# Mutations in a minibinder against a Komagataeibacter DUF937 domain-containing protein

The starting design was a helical minibinder of 76 residues, directed against a DUF937 domain-containing protein from Komagataeibacter. All structures and outcomes were computed, and none was measured experimentally.

Target sequence: MSGIFDNVMGKLGELADATGLSQQVHGYLARFLTPDTINTLLAQAEQAGLGDKVRSWIGDGHNLPITPDELRTLLDNQQVQAMIDRTGLPAATILPVLAHLLPEAVNAQTPQGSVPPKTA

Starting binder sequence: SEREIFRRALRRQQRLSRRAKRLGEYPFAEPADAVIEIIKIIIRDLPKFSRSRLRRNRKIIREIFRLIDAELDAAD

Predicted structure:
């Protein structure tokens, strides 16, 4: 994507911050992205053919982008509905913002380049 | 009124999104559609925003519009 696209997406993030949308989504992501749910997302991504993308977010390399349509394949209906309920926003608004935020949020929760193992 | 200002911005952004799709510029249609939904939220929740916050929101929306519009002009 061009540098102009990156600039547009950055300003969209500023707008989401200014309206409180980004904070609502980010707050949900912070509670949602536990080691167990990251492992579940990876398993879902492997089944959906999106495993390379989610592994890129966990690894040390560049985060591969994901589209809102791919997110609908990755996330189950209960996960999307929980975000709608938490934020009061429709999927058409949440999914583009989440597509922008999720790669970095997963990367931030996997600082050693791996998903922390379940310990029980 | 503030509501009228944001309704005009909504219509402009809707036209921008349609133009992006018509030109096959789907990477710019996605953020344009996201801005459309955010404007609808601002209109719905208008009393919850301070005047300074609304002014900031208008500025950011205008900046996004200008960036996308310039890209579509170059593609057209």
């Amino acid at each position: 994507m061009s540098g102009i696209f990156d600039n547009v997406m950055g300003k969209l993030g500023e707008l989401a911050d200014a309206t409180g949308l980004s904070q609502q989504v980010h707050g949900y992501l912070a509670r949602f992205l536990t080691p167990d749910t990251i492992n579940t997302l990876l398993a879902q991504a492997e089944q959906a053919g999106l495993g390379d993308k989610v592994r890129s977010w966990i690894g040390d390399g560049h985060n591969l982008p994901i589209t809102p349509d791919e997110l609908r394949t990755l996330l189950d209906n209960q996960q999307v509905q929980a975000m709608i309920d938490r934020t009061g926003l429709p999927a058409a608004t949440i999914l583009p913002v989440l597509a922008h935020l999720l790669p970095e949020a997963v990367n931030a929760q996997t600082p050693q380049g791996s998903v922390p193992p379940k310990t029980a | 009124s503030e509501r009228e200002i944001f309704r005009r911005a909504l219509r402009r952004q809707q036209r921008l999104s349609r133009r992006a799709k018509r030109l096959g510029e789907y990477p710019f249609a996605e953020p344009a559609d996201a801005v459309i939904e955010i404007i609808k939220i601002i209109i719905r929740d208008l009393p919850k925003f301070s005047r300074s916050r609304l002014r900031r929101n208008r500025k950011i929306i205008r900046e996004i519009f200008r960036l996308i519009d310039a890209e579509l002009d170059a593609a057209d």

The binder rested its second and third helices against the target's N-terminal helical region. On helix 2, binder P27, F28 and P31 gathered around target F5, while A34, V35, I38 and I42 followed a stretch formed by target L12, L15, T19 and L21. Binder F49, in the connecting loop, also met target T19. Helix 3 ran back from target A18 to I4, with binder E63 forming a salt bridge to target K11.

Each candidate was made from, and compared with, the best design so far, called the template. Mutations always refer to the binder.

## L67->H

The result for L67->H was poorer predicted binding. In the template, this helix 3 leucine lay against target V8 and K11. The candidate could not be placed reliably on the target, so its contacts were unknown, but a polar imidazole was plausibly a poor substitute beside valine and the aliphatic stem of lysine. The template was kept.

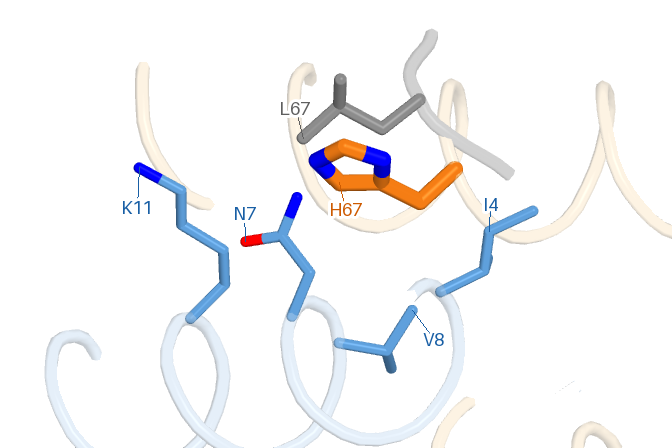
L67->H is shown near target I4, N7, V8 and K11, with the old side chain gray, the new one orange and target residues blue. These views use one predicted model apiece and draw its polar contacts as dashes; the text counts only contacts that most of the models share.

## Y26->S, P27->N, P31->V and E71->Q

With Y26->S, P27->N, P31->V and E71->Q, the binder was predicted to grip the target better. On helix 2, binder Y26 had made no stable contact, whereas S26 hydrogen-bonded to target D69. Binder N27 gave up the proline's contact with target M1, kept F5, reached T67 and D69, and hydrogen-bonded to the D69 backbone.

Binder V31 retained target F5 and V8 but not M9, and Q71 on helix 3 still met target I4. The new hydrogen bonds may have outweighed a new approach of like charges between binder E30 and target D69, although this candidate isolated no single mutation. It became the template.

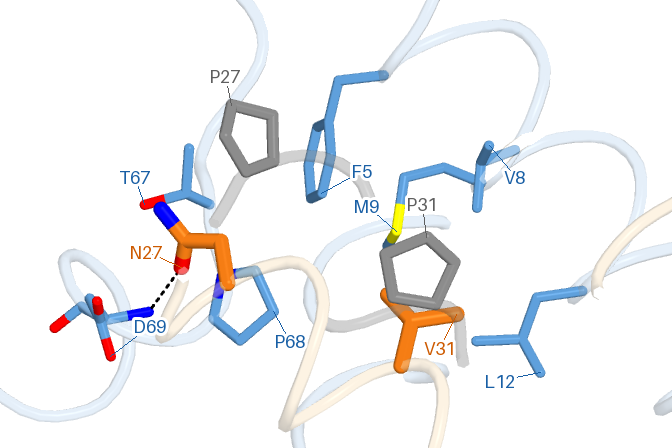
P31->V and P27->N are shown with target F5, V8, M9, L12, T67, P68 and D69.

## I64->E

I64->E was flagged for a large predicted loss of affinity. The helix 3 isoleucine had rested against target K11. The glutamate also touched K11, but lay against hydrophobic L15 and close to negatively charged E14. The binder shifted, and its N27 and F28 lost target F5. Charge repulsion and partial burial of a carboxylate were likely causes, and the mutation was dropped.

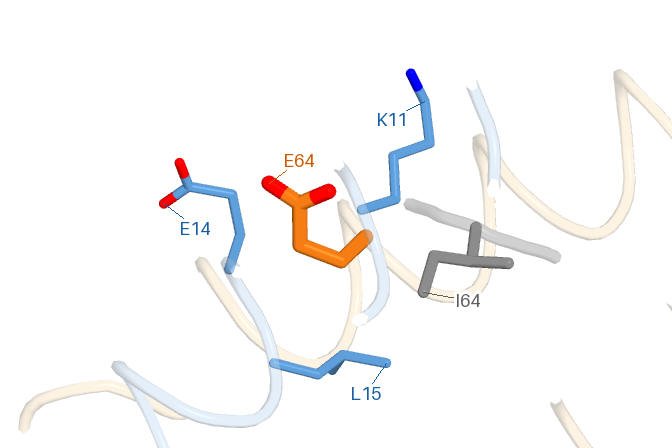
I64->E is shown with target K11, E14 and L15, with the old binder laid onto the new pose.

## I61->L

The I61->L mutant looked about equal to the template in predicted binding. Both side chains contacted target L15 from helix 3, suggesting that this site accepted either branching pattern in a hydrophobic residue of this size. The template retained I61.

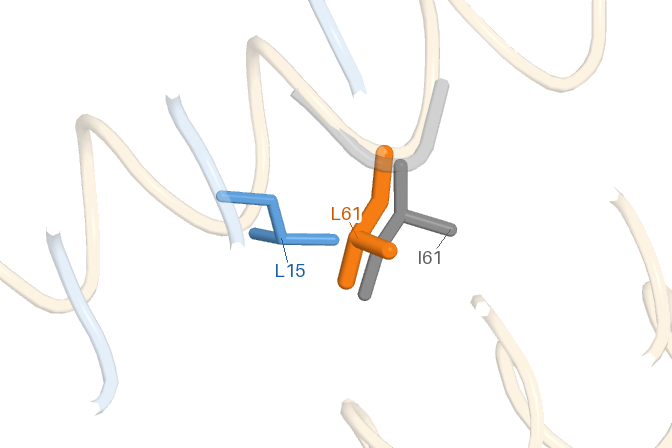
I61->L is shown with target L15.

## A34->L

Introducing A34->L greatly decreased the binder's predicted affinity. The helix 2 alanine had nestled against target L12, T93 and P96, and no dependable binding arrangement emerged for the mutant. Leucine probably demanded more room than this junction readily offered. The mutation was not retained.

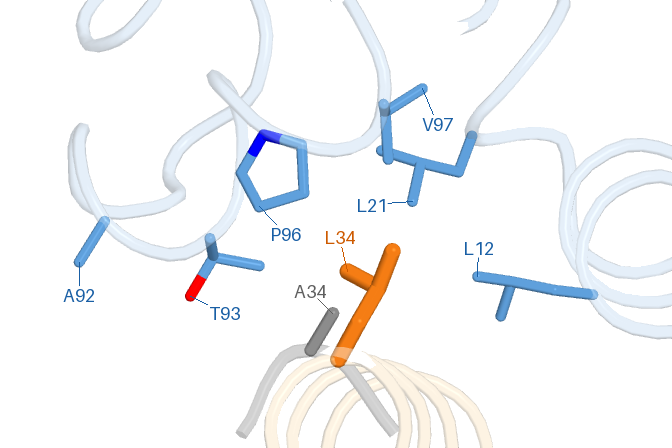
A34->L is shown with target L12, L21, A92, T93, P96 and V97.

## E30->M, A34->L, I41->F and I42->H

When E30->M, A34->L, I41->F and I42->H were made together on helix 2, predicted binding went down. Binder M30 removed the like-charge pairing with target D69, but lost P68 and only grazed F5. Binder L34 contacted target L12 and P96 without the alanine's contact to T93. Binder F41 reached target T19 and L21, where isoleucine had made no stable contact, and H42 met T19 more fully than I42 had.

Leucine could thus be accommodated at position 34 in this setting, though perhaps at a cost. The individual effects could not be separated, and the template was unchanged.

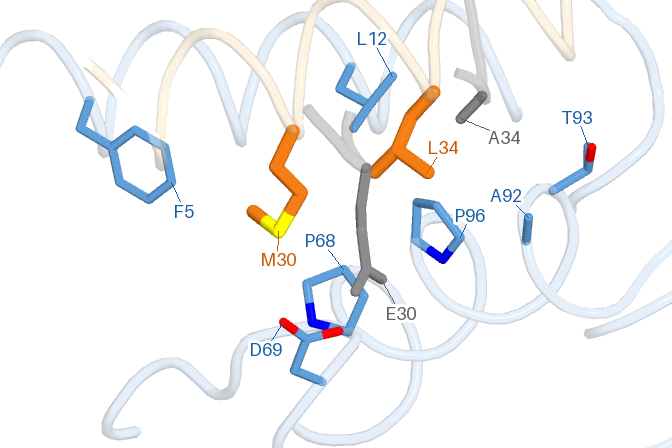
A34->L and E30->M are shown with target F5, L12, P68, D69, A92, T93 and P96.

## F49->W

The outcome of F49->W was essentially unaffected predicted binding. Tryptophan contacted target T19 from the binder's loop, as phenylalanine had. The larger aromatic ring apparently fitted without offering anything further, and F49 stayed.

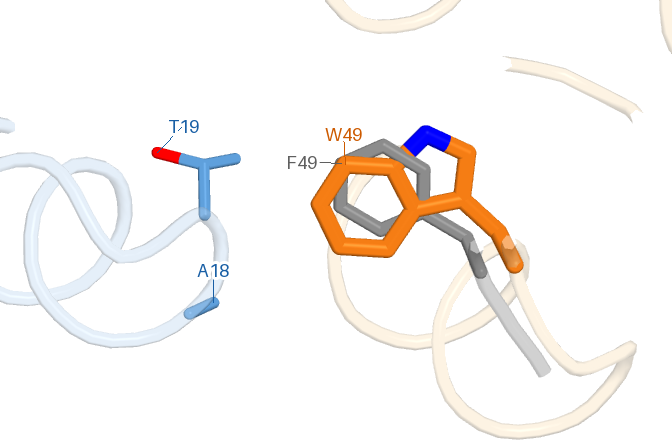
F49->W is shown with target A18 and T19.

## R56->N

With R56->N, the modelled grip on the target was about the same. The helix 3 arginine had only brushed target E14 and A18, and asparagine brushed A18 alone. Binder N57 lost target L15 and binder I60 lost target K11, without evident cost. Position 56 appeared peripheral, and the template was kept.

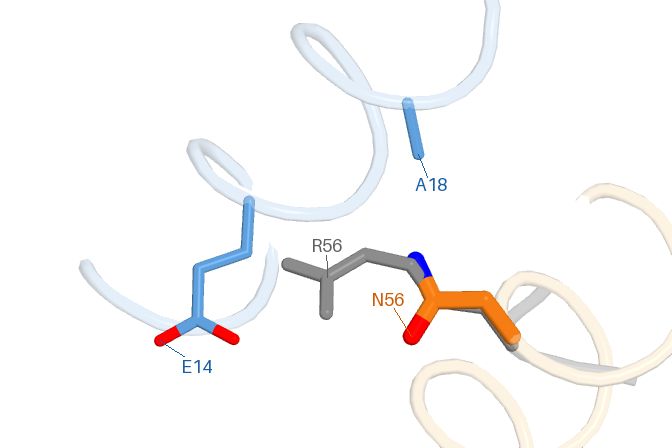
R56->N is shown with target E14 and A18.

## S26->E, F28->L, E30->L and I64->E

The combination of S26->E, F28->L, E30->L and I64->E was flagged for a predicted loss of affinity. None of the new helix 2 residues held a stable contact, so the hydrogen bond from position 26 to target D69 disappeared, along with the contacts of position 28 with target F5 and position 30 with target P68.

Binder E64 left target K11 and again lay by E14 and L15, and the binder again shifted. This agreed with the single I64->E mutant, but the contacts did not explain why the combined loss was smaller. None of the mutations was carried forward.

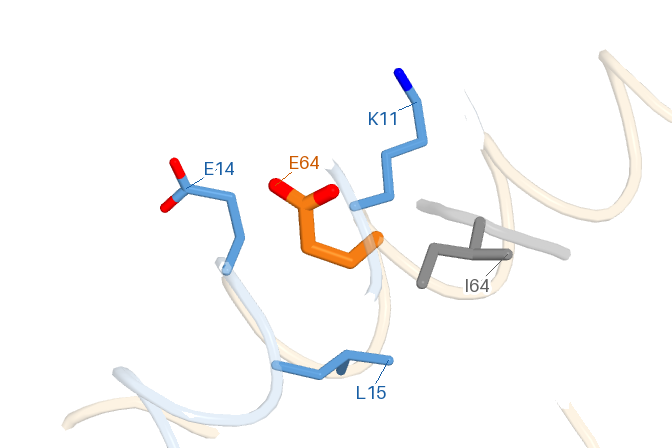
I64->E is shown with target K11, E14 and L15, with the old binder superposed on the new pose.

## N57->I

The N57->I mutant looked like an improvement in predicted binding. On helix 3, asparagine had contacted target L15, whereas isoleucine lay against A18 and T19. A compact nonpolar side chain probably suited the methyl groups of those residues. Contacts were also rearranged elsewhere: binder A34 lost target L12, binder F49 loosened from target T19, and binder L67 exchanged target K11 for N7. This candidate became the template.

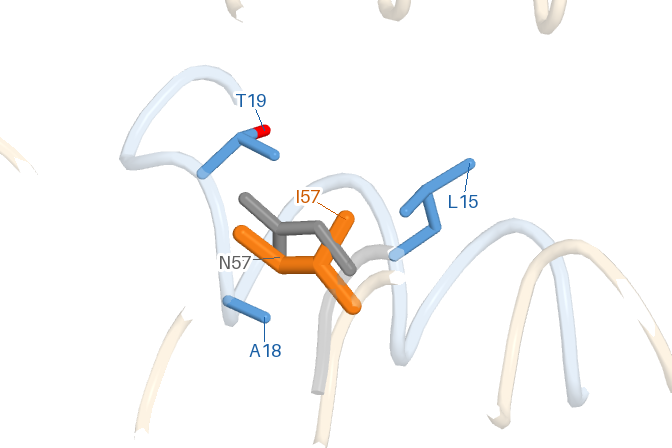
N57->I is shown with target L15, A18 and T19.

## R53->M

Introducing R53->M increased the predicted affinity. The helix 3 arginine had hydrogen-bonded to the backbone of target A18, while methionine made only glancing contact with that residue. The contacts did not account for the gain, although an uncharged side chain may have been easier to accommodate at this largely nonpolar edge. The mutation was carried forward.

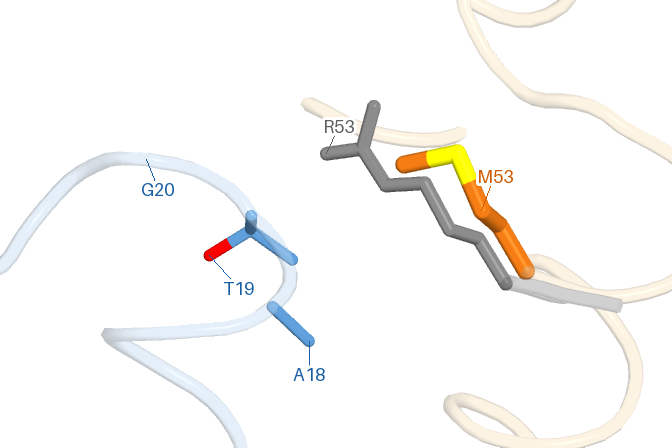
R53->M is shown with target A18, T19 and G20.

## N27->Q

When N27->Q was made, predicted binding fell sharply. Binder N27 had contacted target F5, T67, P68 and D69 and hydrogen-bonded to the D69 backbone, but glutamine kept only F5. Binder S26 also lost its hydrogen bond, and binder E30 lost target P68 and a salt bridge that it had by then formed with target R72. One extra methylene apparently put the amide out of register and loosened the surrounding network. The template kept N27.

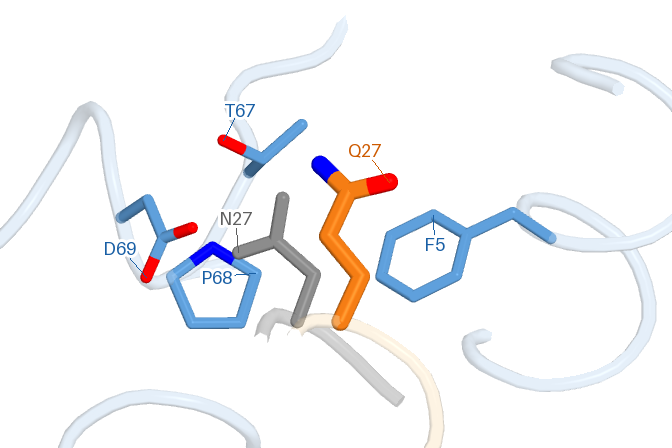
N27->Q is shown with target F5, T67, P68 and D69.

## F49->V

The result for F49->V was much poorer predicted binding. In this template the loop phenylalanine only skimmed target A18 and T19, and valine made no stable contact. Binder A34 also lost target T93, and binder I41 lost target P90. Since tryptophan had been tolerated, a large aromatic residue may have supported the loop and adjoining helices more than its light target contact suggested. The mutation was dropped.

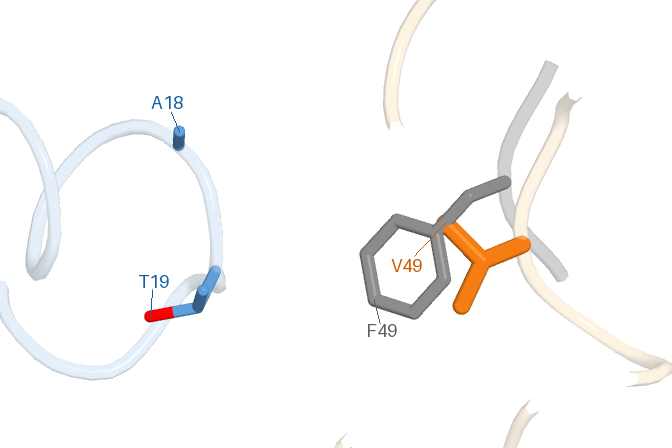
F49->V is shown with target A18 and T19.

## N27->L

With N27->L, the binder was predicted to grip the target far less well. Leucine retained target F5 and T67 but lost P68, D69 and the backbone hydrogen bond. As with glutamine, the S26 hydrogen bond and E30 salt bridge on the binder disappeared too. Leucine resembles asparagine in size but has no amide, so the two substitutions together suggested that both length and polarity mattered. N27 remained.

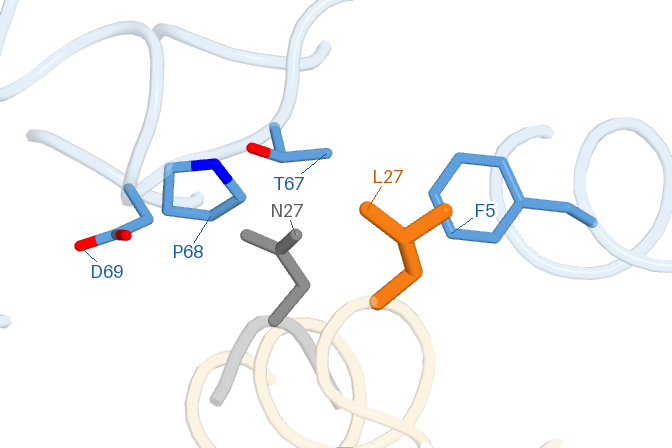
N27->L is shown with target F5, T67, P68 and D69.

## V35->I, E37->R, I38->T and I41->H

The helix 2 set V35->I, E37->R, I38->T and I41->H was flagged for a large predicted loss of affinity. Binder I35 met target L15 more lightly than valine had, while R37 preserved the contact with target P90. Binder T38 kept target L15 but lost T19 and L21, and H41 lost target L21 and P90. Farther away, binder N27 detached from target P68 and D69. Placing polar residues over the hydrophobic patch was a plausible cause, but no mutation was isolated. The template was unchanged.

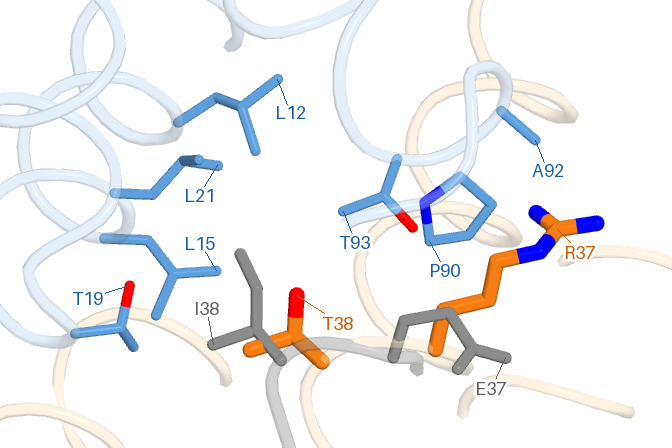
I38->T and E37->R are shown with target L12, L15, T19, L21, P90, A92 and T93.

## I36->V

The I36->V mutant appeared to be a step forward in predicted binding. Neither side chain at this helix 2 position made a stable target contact, so the interface offered no explanation. An indirect effect on the binder's own helix packing was possible. This candidate became the template.

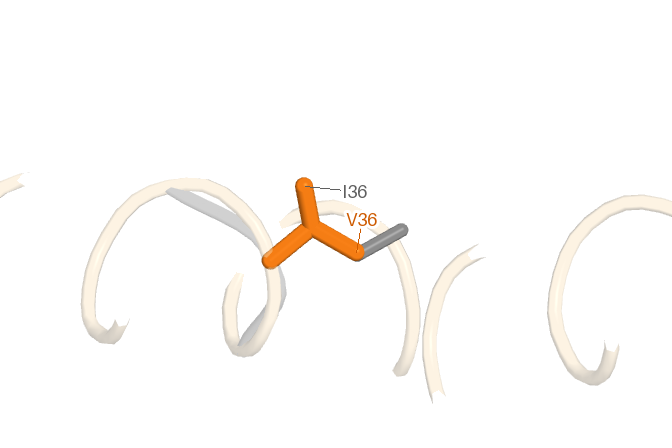
I36->V is shown with no target residue close enough to be drawn.

## S26->T, D33->E, A34->Y and I60->A

Introducing S26->T, D33->E, A34->Y and I60->A greatly decreased the predicted affinity. In the template, binder S26 bonded to target D69, D33 grazed target A92, A34 met target T93 and P96, and I60 on helix 3 covered target K11, E14 and L15. The candidate's placement was too uncertain to assign new contacts. Crowding by tyrosine would agree with the leucine results at position 34, but the loss of hydrophobic surface at position 60 or either smaller change could also have contributed. The set was discarded.

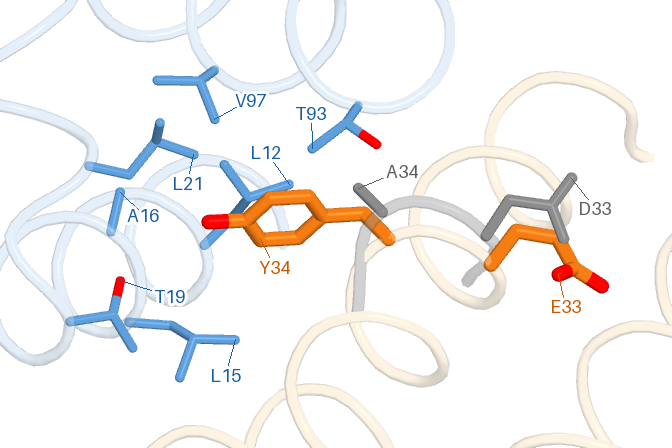
A34->Y and D33->E are shown with target L12, L15, A16, T19, L21, T93 and V97.

## S26->Y

When S26->Y restored the starting residue, predicted binding dropped steeply. Tyrosine made no stable contact in place of the serine's hydrogen bond to target D69. Neighbouring binder N27 also lost target T67, P68 and its backbone hydrogen bond. This reversion isolated one of the earlier grouped mutations and suggested that a short hydroxyl side chain helped seat this end of helix 2. S26 was kept.

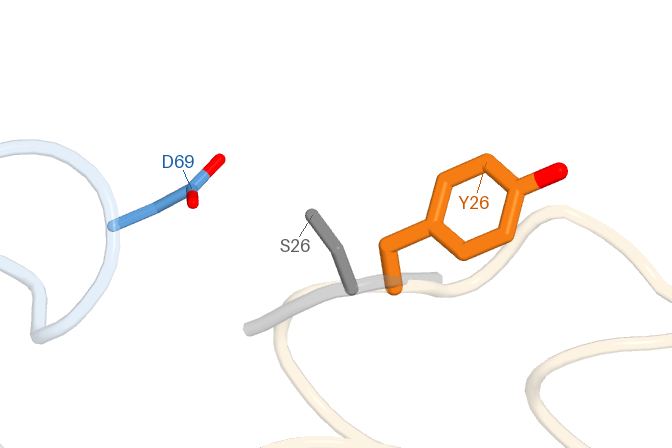
S26->Y is shown with target D69.

## I57->Y

The outcome of I57->Y was much poorer predicted binding. Isoleucine had contacted target T19, while tyrosine reached L15, A18 and T19 and hydrogen-bonded to the A18 backbone. Binder V35, however, lost target L15. The added contacts did not explain the decline, although the bulky ring may have disturbed the fit of the two helices. The template retained I57.

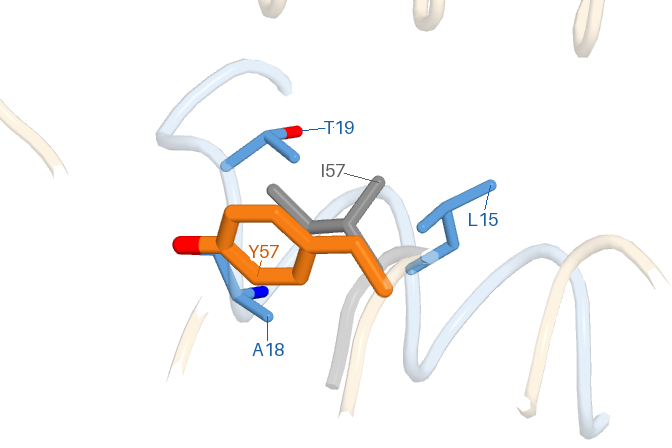
I57->Y is shown with target L15, A18 and T19.

## Final design

The best design overall was the I36->V candidate, which carried Y26->S, P27->N, P31->V, I36->V, R53->M, N57->I and E71->Q. It was predicted to bind far better than the starting design, and its interface was modelled with confidence.

Final binder sequence: SEREIFRRALRRQQRLSRRAKRLGESNFAEVADAVVEIIKIIIRDLPKFSRSMLRRIRKIIREIFRLIDAQLDAAD

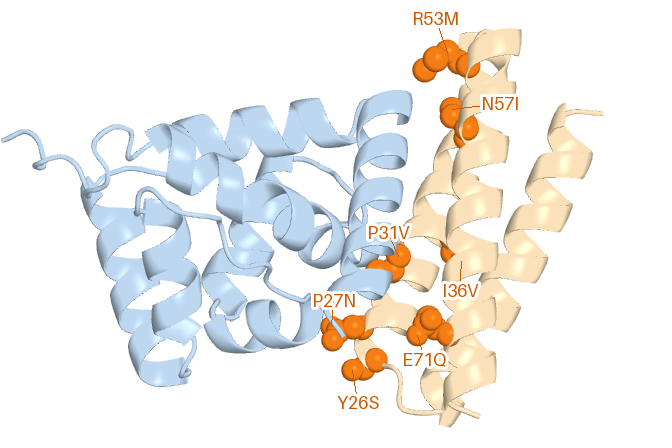
The final complex is shown with the target pale blue, the binder pale orange and side chains that differ from the start as orange spheres.

## What the predictions favored at this target

The predictions favored a broad hydrophobic face with a precise polar anchor at one end. Binder S26 and N27 formed the anchor by hydrogen-bonding to target D69, beside a salt bridge from binder E30 to target R72. Tyrosine at position 26 and glutamine or leucine at position 27 disrupted it.

On the hydrophobic face, binder F28 and V31 covered target F5 and V8, with L67 and I68 also meeting V8. Binder V35, I38, I42, I57, I60 and I61 covered the region around target L15, T19 and L21, although several of these were changed only in groups or not at all. The models preferred small alanine at position 34, an aromatic residue at 49, and isoleucine over asparagine or tyrosine at 57, while 61 accepted isoleucine or leucine. They also favored M53 and V36, for reasons the contacts left unclear.

The changes to avoid, according to the predictions, were added bulk at position 34, a small residue at 49, histidine at 67, and a negative charge at 64 near target E14.